The target was a Streptomyces alpha-L-arabinofuranosidase B arabinose-binding domain-containing protein.

Target sequence: MVEMVNLQSFNRQDMYIQSHNFEGELNPFDPNRKSRFVFQVERGNAFDGTETAPTVRFKSVRLDEGNFYLRHRNFRLYLEAWNPPAPVDGFLDDSLYFLRGGKAGNVDAGWVSLQSFNFRDRWIRHRDYHVYVESLGVNPASAKEDATFKMVPTSWFFLEP

Starting minibinder sequence: KLTEEEIDKLFEERLKEFRVFATKLLKKLVSEGVSPEKTKEILDNEVLLFVENFQKEVKERNQ

Predicted complex (target, then binder):
Amino acid sequence: MVEMVNLQSFNRQDMYIQSHNFEGELNPFDPNRKSRFVFQVERGNAFDGTETAPTVRFKSVRLDEGNFYLRHRNFRLYLEAWNPPAPVDGFLDDSLYFLRGGKAGNVDAGWVSLQSFNFRDRWIRHRDYHVYVESLGVNPASAKEDATFKMVPTSWFFLEP
Amino acid sequence: KLTEEEIDKLFEERLKEFRVFATKLLKKLVSEGVSPEKTKEILDNEVLLFVENFQKEVKERNQ
Repeated sequence: MVEMVNLQSFNRQDMYIQSHNFEGELNPFDPNRKSRFVFQVERGNAFDGTETAPTVRFKSVRLDEGNFYLRHRNFRLYLEAWNPPAPVDGFLDDSLYFLRGGKAGNVDAGWVSLQSFNFRDRWIRHRDYHVYVESLGVNPASAKEDATFKMVPTSWFFLEP
Repeated sequence: KLTEEEIDKLFEERLKEFRVFATKLLKKLVSEGVSPEKTKEILDNEVLLFVENFQKEVKERNQ
């Protein structure tokens, strides 16, 4: 039950989240660097304070010595290694996101938003081609679109002639 | 230890090899009358194995 995705931006639909120099960035797909754009999805459930809700983590397909995930740190999105057995810095919570209906777009078309598990007022969003985990604050119209993505299945990229 | 660019090059090389293998496997499954549902299941498993093998190769080269 393996799920691999590209993370497509709602308001920059030619662009996807990639990992570059261990940072989350928003860029056009690069066919010479495909693995930077592919994440293995690990699905779960967590209590959100009211109900049990679906969660995801995003694992690298290329830098994996078993442990590289997208996580927030100082409100930026990074690709970092989880170094068991001690998640002393909160890594497990920092890498965990509630899978919500998109702040923009139509959920029936697959648009979603990714709410931080440990910072409930914050969302994965792009800004100036970097990826942050921050409040949708004072510019809510643009921020809602910036925080909306589609998890696009990537089987085509492995099998395309 | 591999650089990020070396990992990119290696991934593209291994992916090219995998696509040759996957194309042959797909043609075989179709010729044997395997259902589309089972064909997808088989190819998805091969994609998983490709990723796991690639990650292992990167780990080995970084040692």

All structures and effects on binding described here were computed predictions, not measurements.

## Mutant 1: E4D, L48F, N62H

The E4D/L48F/N62H mutant was predicted to bind more weakly than the starting sequence, which remained the working design. In helix 1, binder E4 had formed salt bridges with target R36 and R62 and a hydrogen bond to the target N21 backbone. Of these partners, the shorter aspartate reached only R62. In helix 2, binder F48 retained the leucine's contact with target V2, while binder H62 grazed target E65. Lost reach at position 4 was a plausible cause, although it was not isolated.

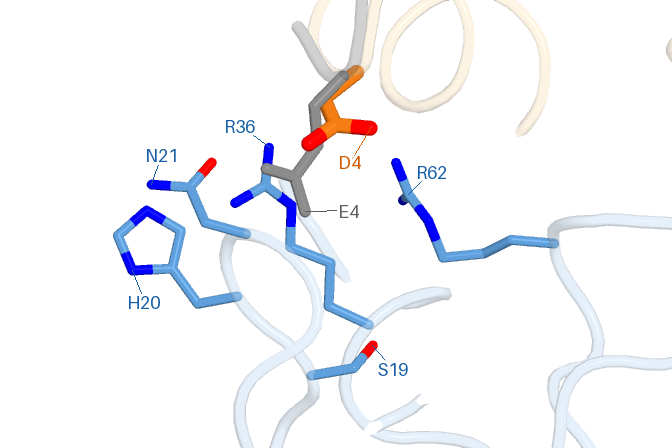
E4D near target N21, R36 and R62, with the old side chain in gray, the new one in orange and target residues in blue. These views use one predicted model apiece and draw its polar contacts as dashes; the description keeps to bonds found in a majority of the models.

## Mutant 2: E4L, E5R, E12Q

Under E4L/E5R/E12Q, predicted affinity fell sharply, and the edits were discarded. The mutant could not be placed reliably on the target. The original helix 1 glutamates had all paired with basic target residues: E4 with R36 and R62, E5 with R33, and E12 with K34. Removing these acids and adding an arginine probably spoiled the charge match.

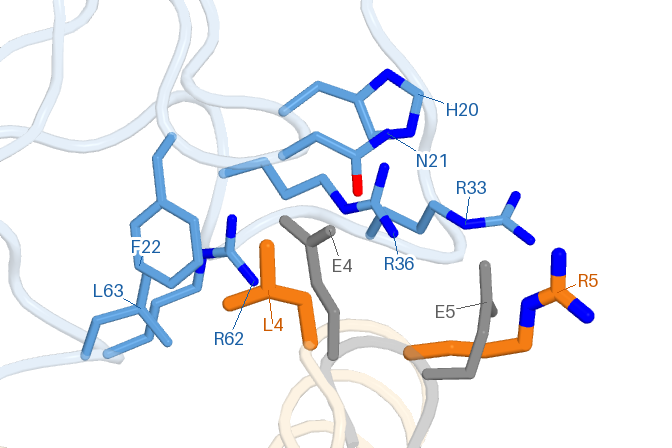
E4L and E5R superimposed on the earlier pose, near target R33, R36 and R62.

## Mutant 3: E4L

For E4L alone, the computed effect on binding was strongly unfavorable, and glutamate was retained. This single edit was enough to leave the binding mode uncertain. Leucine could offer packing but neither charge nor side-chain hydrogen bonds, suggesting that the site formed by target N21, R36 and R62 needed these polar interactions.

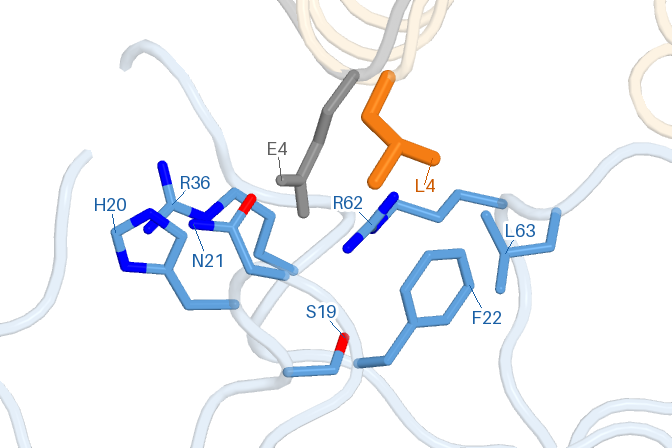
E4L beside target H20, N21, R36 and R62.

## Mutant 4: R19Q, L43F

Mutant R19Q/L43F was modelled as affinity-enhancing and became the working design. Binder R19, in helix 1, had hydrogen-bonded to the target F157 backbone but held a positive charge close to target K34. Neutral glutamine avoided that pairing and bonded to the target W156 backbone. In helix 2, binder L43 had touched target L159, whereas phenylalanine lay against target W156 and F157. Relief of repulsion, aromatic packing or both may have contributed.

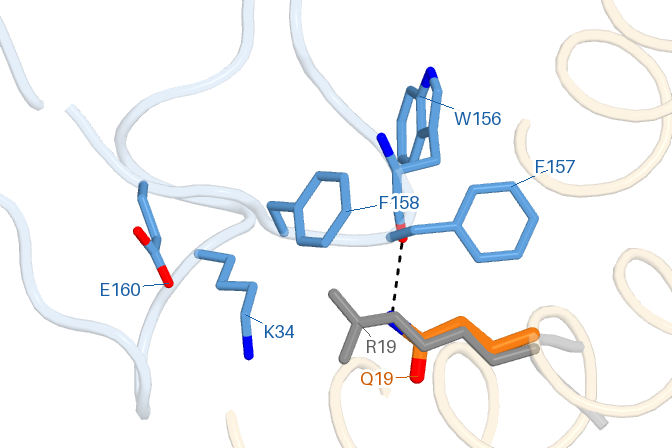
R19Q with target K34, W156, F157 and E160.

## Mutant 5: E4G, I7E, F50M

E4G/I7E/F50M was predicted to be highly unfavorable for binding and was dropped. No dependable arrangement of the complex emerged. Glycine removed the binder's position 4 salt bridges, I7E put a charge where isoleucine had rested on target R62, and F50M replaced a ring that had met target W156. Given the E4L result, losing the glutamate might have been sufficient.

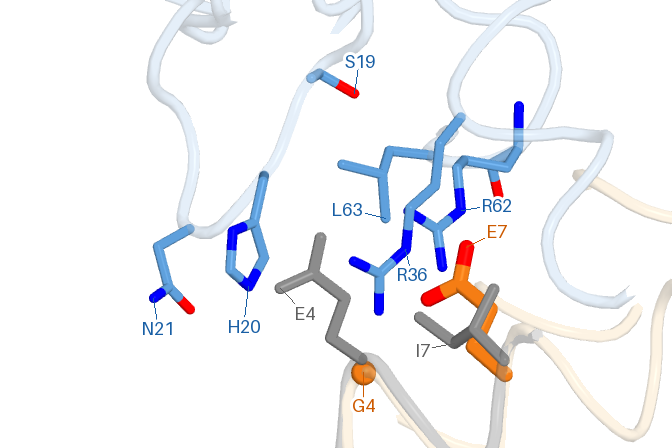
E4G and I7E overlaid on the earlier pose, near target R36, R62 and L63.

## Mutant 6: Q19L

The Q19L mutant was expected to bind more weakly than the working design, so glutamine stayed. Leucine packed against target W156 and F157 but could not reproduce the hydrogen bond to the W156 backbone. Elsewhere, binder F11 gained contact with target W156, and binder Q55 lost contact with target D64. The added hydrophobic packing apparently did not compensate for the hydrogen bond.

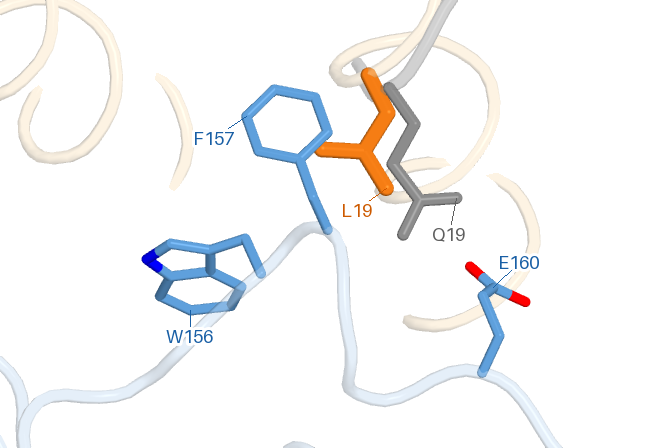
Q19L beside target W156, F157 and E160.

## Mutant 7: L26V, L48V, K56I

Under L26V/L48V/K56I, computed affinity went down, and none of the edits was kept. Binder L26 had rested against target F157, whereas valine only brushed target L159. Binder V48 still met target V2, and position 56 made no persistent contact with either side chain. Shortening the leucines may have loosened the packing, although no edit was tested separately.

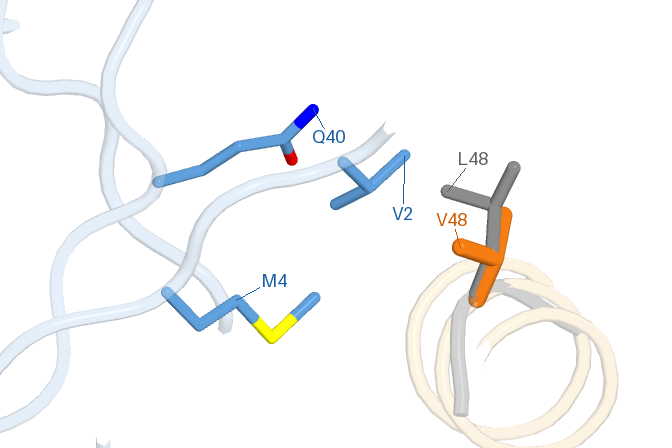
L48V with target V2, M4 and Q40.

## Mutant 8: D44Y

For D44Y, the predicted effect on binding was unfavorable, and the working design was unchanged. Binder D44, in helix 2, had made only marginal contact with target V2. Tyrosine instead lay against target M1, and binder F43 gained contact with target F158. These contacts did not explain the decline.

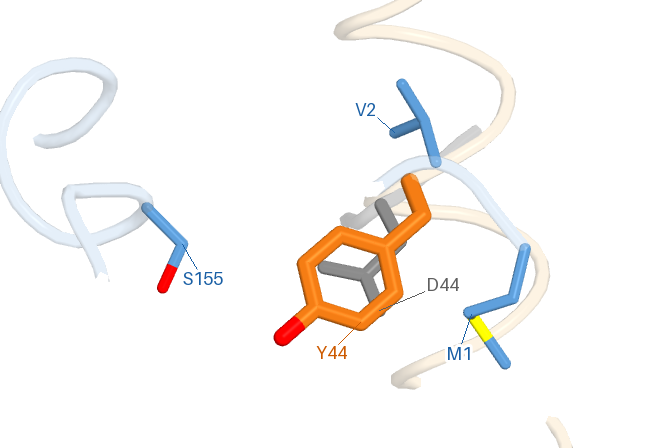
D44Y near target M1, V2 and S155.

## Mutant 9: Q19R, L26I, D44A

Mutant Q19R/L26I/D44A was modelled as strongly affinity-lowering and was set aside. The restored arginine touched target P161, but gave up the glutamine's backbone hydrogen bond and again approached the like-charged target K34. Binder I26 lost the contact with target F157, while binder A44 only skimmed target M1 and V2. The result was consistent with repulsion at position 19, possibly compounded by lost packing at position 26.

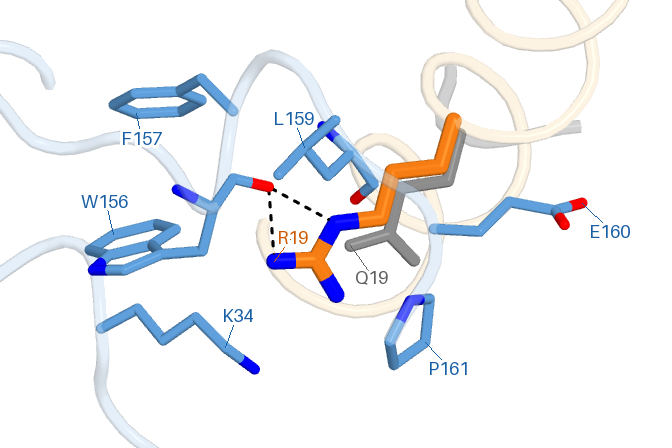
Q19R with target K34, W156, F157 and P161.

## Mutant 10: E5L, V51T, Q55E

E5L/V51T/Q55E was computed to be very unfavorable for binding and was not carried forward. The mutant's placement was uncertain, so only the former contacts could be interpreted. Binder E5 had paired with target R33 and R36, which leucine could not do. V51T introduced a hydroxyl where valine had met nonpolar target M4 and V61. Q55E removed an amide that had bonded to the target S60 and V61 backbone and added an acid near target D64. Any of these could have mattered.

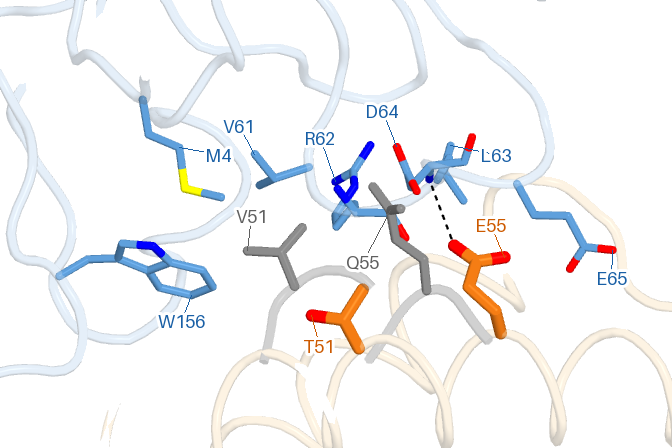
Q55E and V51T near target M4, V61, R62 and D64.

## Mutant 11: F54L

The F54L mutant was predicted to bind more strongly than the working design and replaced it. In helix 2, phenylalanine had lain against target R62, whereas leucine met target L63. Binder I7 likewise moved from target R62 to L63 and D64, and binder E4 lost its salt bridge to target R36. The smaller aliphatic side chain may have let this target loop settle more favorably against both helices.

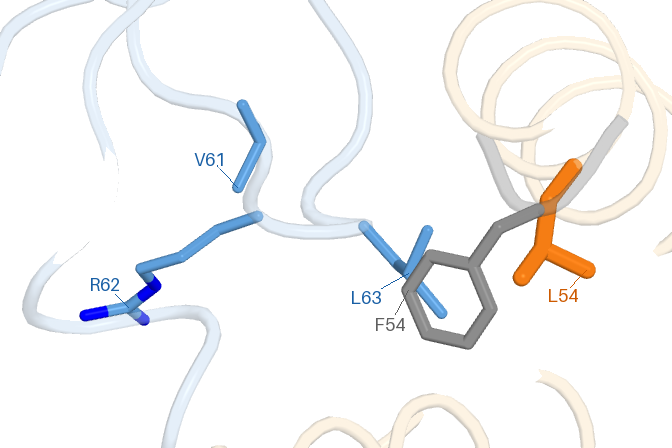
F54L beside target V61, R62 and L63.

## Mutant 12: L48V, F50V, Q55Y

Under L48V/F50V/Q55Y, modelled affinity dropped steeply, and the edits were rejected. No well-defined complex was obtained. Binder Q55 had hydrogen-bonded to the target R62 backbone and touched target L63, an arrangement that bulky tyrosine might not preserve. L48V shortened a side chain contacting target V2. Binder F50 had no stable target contact at this stage, so any effect of replacing it may have been indirect.

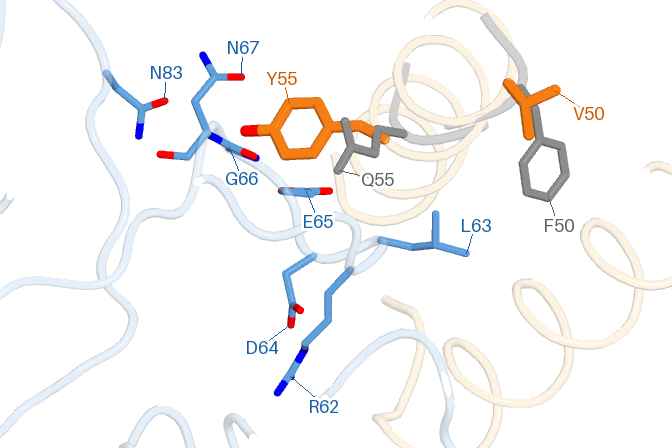
Q55Y and F50V superimposed on the earlier pose, near target R62, L63, D64 and E65.

## Mutant 13: D8H, D44F

For D8H/D44F, the expected effect on binding was strongly unfavorable, and both aspartates stayed. The binder's position on the target became unreliable. Binder D8, in helix 1, had formed salt bridges with target R33 and R36, which a largely neutral histidine was unlikely to maintain. D44F placed a ring near target V2, as D44Y had done, and may have added to the loss.

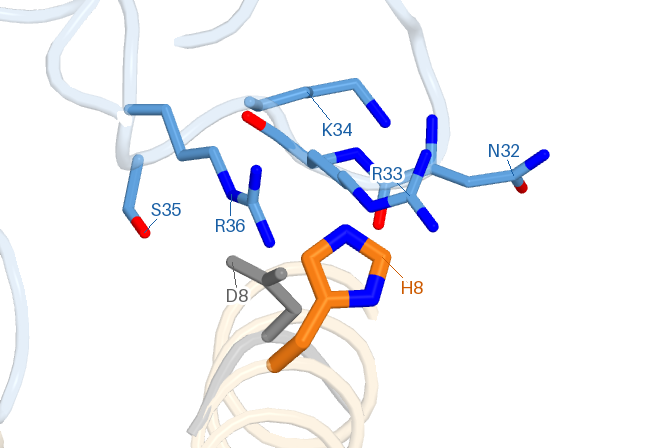
D8H overlaid on the earlier pose, near target R33, S35 and R36.

## Mutant 14: I7L, A22T, D44M

Mutant I7L/A22T/D44M was predicted to be affinity-enhancing and was adopted as the working design. Binder L7 kept contact with target D64 but not L63. In helix 1, binder A22 had lacked a lasting contact, whereas threonine hydrogen-bonded to the target F158 backbone. Binder M44 extended the aspartate's contact with target V2 to M4 and S155, and binder E4 regained its salt bridge with target R36. The new hydrogen bond and the fit of flexible methionine to a mostly nonpolar patch were both plausible contributors, but neither was isolated.

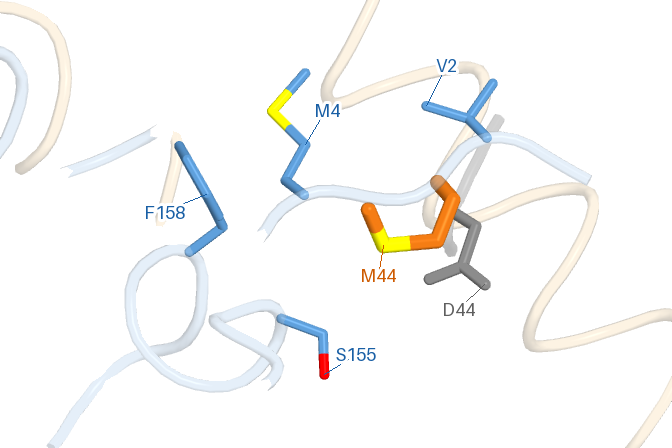
D44M with target V2, M4, S155 and F158.

## Mutant 15: F11W

F11W was modelled as highly unfavorable for binding, and phenylalanine was retained. Binder F11, in helix 1, had sat against target S35 and L63. Tryptophan kept S35 but met target V61 instead of L63. Binder M44 also lost contact with target M4, although binder D8 gained a salt bridge to target R62. The larger ring may have disturbed the fit of both helices.

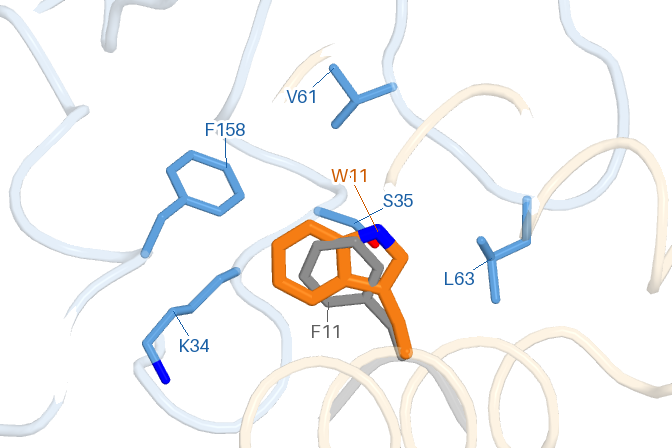
F11W near target S35, V61 and L63.

## Mutant 16: V51I, L54F

The V51I/L54F mutant was expected to bind far more weakly than the working design and was discarded. Isoleucine added target M4 and F158 to the valine's contact with V61, while binder F54 returned from target L63 to R62. Binder L7 and L10 lost their respective contacts with target D64 and L63, and binder E4 lost its bridge to target R36. Reversing F54L probably contributed, although crowding by isoleucine could not be excluded.

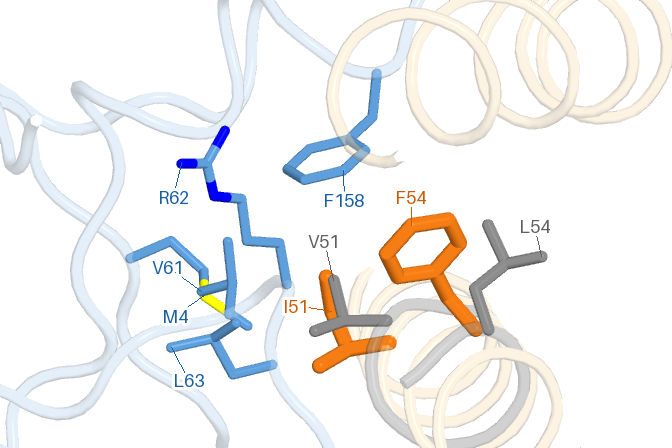
V51I and L54F with target M4, V61, R62, L63 and F158.

## Mutant 17: E4N

Under E4N, predicted affinity fell greatly, and glutamate was kept. Binder E4 had paired with target R36 and R62, whereas the mutant could not be positioned with confidence. Asparagine was polar but shorter and uncharged, suggesting that polarity alone did not satisfy these arginines.

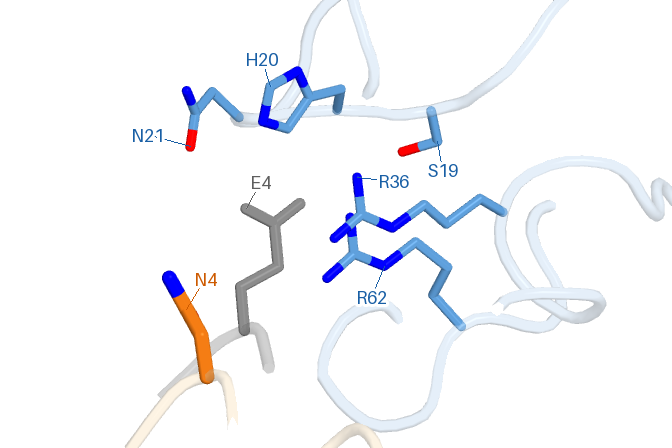
E4N superimposed on the earlier pose, near target N21, R36 and R62.

## Final design and interface preferences

The best design, mutant 14, carried I7L, R19Q, A22T, L43F, D44M and F54L. It was predicted to bind far better than the starting sequence, with a confidently modelled interface.

Final sequence: KLTEEELDKLFEERLKEFQVFTTKLLKKLVSEGVSPEKTKEIFMNEVLLFVENLQKEVKERNQ

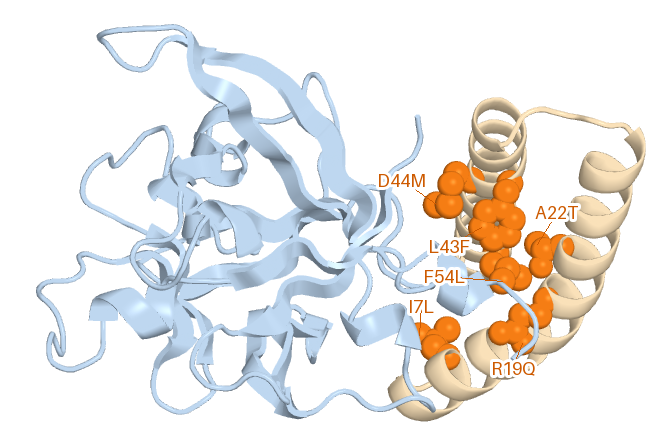
The whole final complex, with the target in pale blue, the binder in pale orange and side chains that differ from the start as orange spheres.

The predictions favored acidic residues early in helix 1, with binder E4 facing target R36 and R62, binder D8 facing target R33 and R36, and binder E12 facing target K34. Evidence was strongest for E4, where leucine and asparagine each caused a large predicted loss on their own. Further along the helix, the favored design used neutral polar Q19, T22 and T23 to hydrogen-bond to the backbone of target F157 through E160. Leucine at position 19 fared worse, as did the designs with arginine there.

The predictions also favored hydrophobic side chains of suitable size. Binder L15, F18, F43, V47 and F50 gathered around target F158, and binder L26 met target L159. Binder M44 and L48 covered target V2, and binder V51 met target V61. Binder F11 and L54 lay against target L63, beside the hydrogen bond from binder Q55 to the target R62 backbone. Extra aromatic bulk was disfavored as tryptophan at binder position 11, tyrosine at 44 and phenylalanine at 54. Overall, the predictions favored keeping the acids, avoiding positive charge near target K34 and filling the nonpolar patches without oversized rings.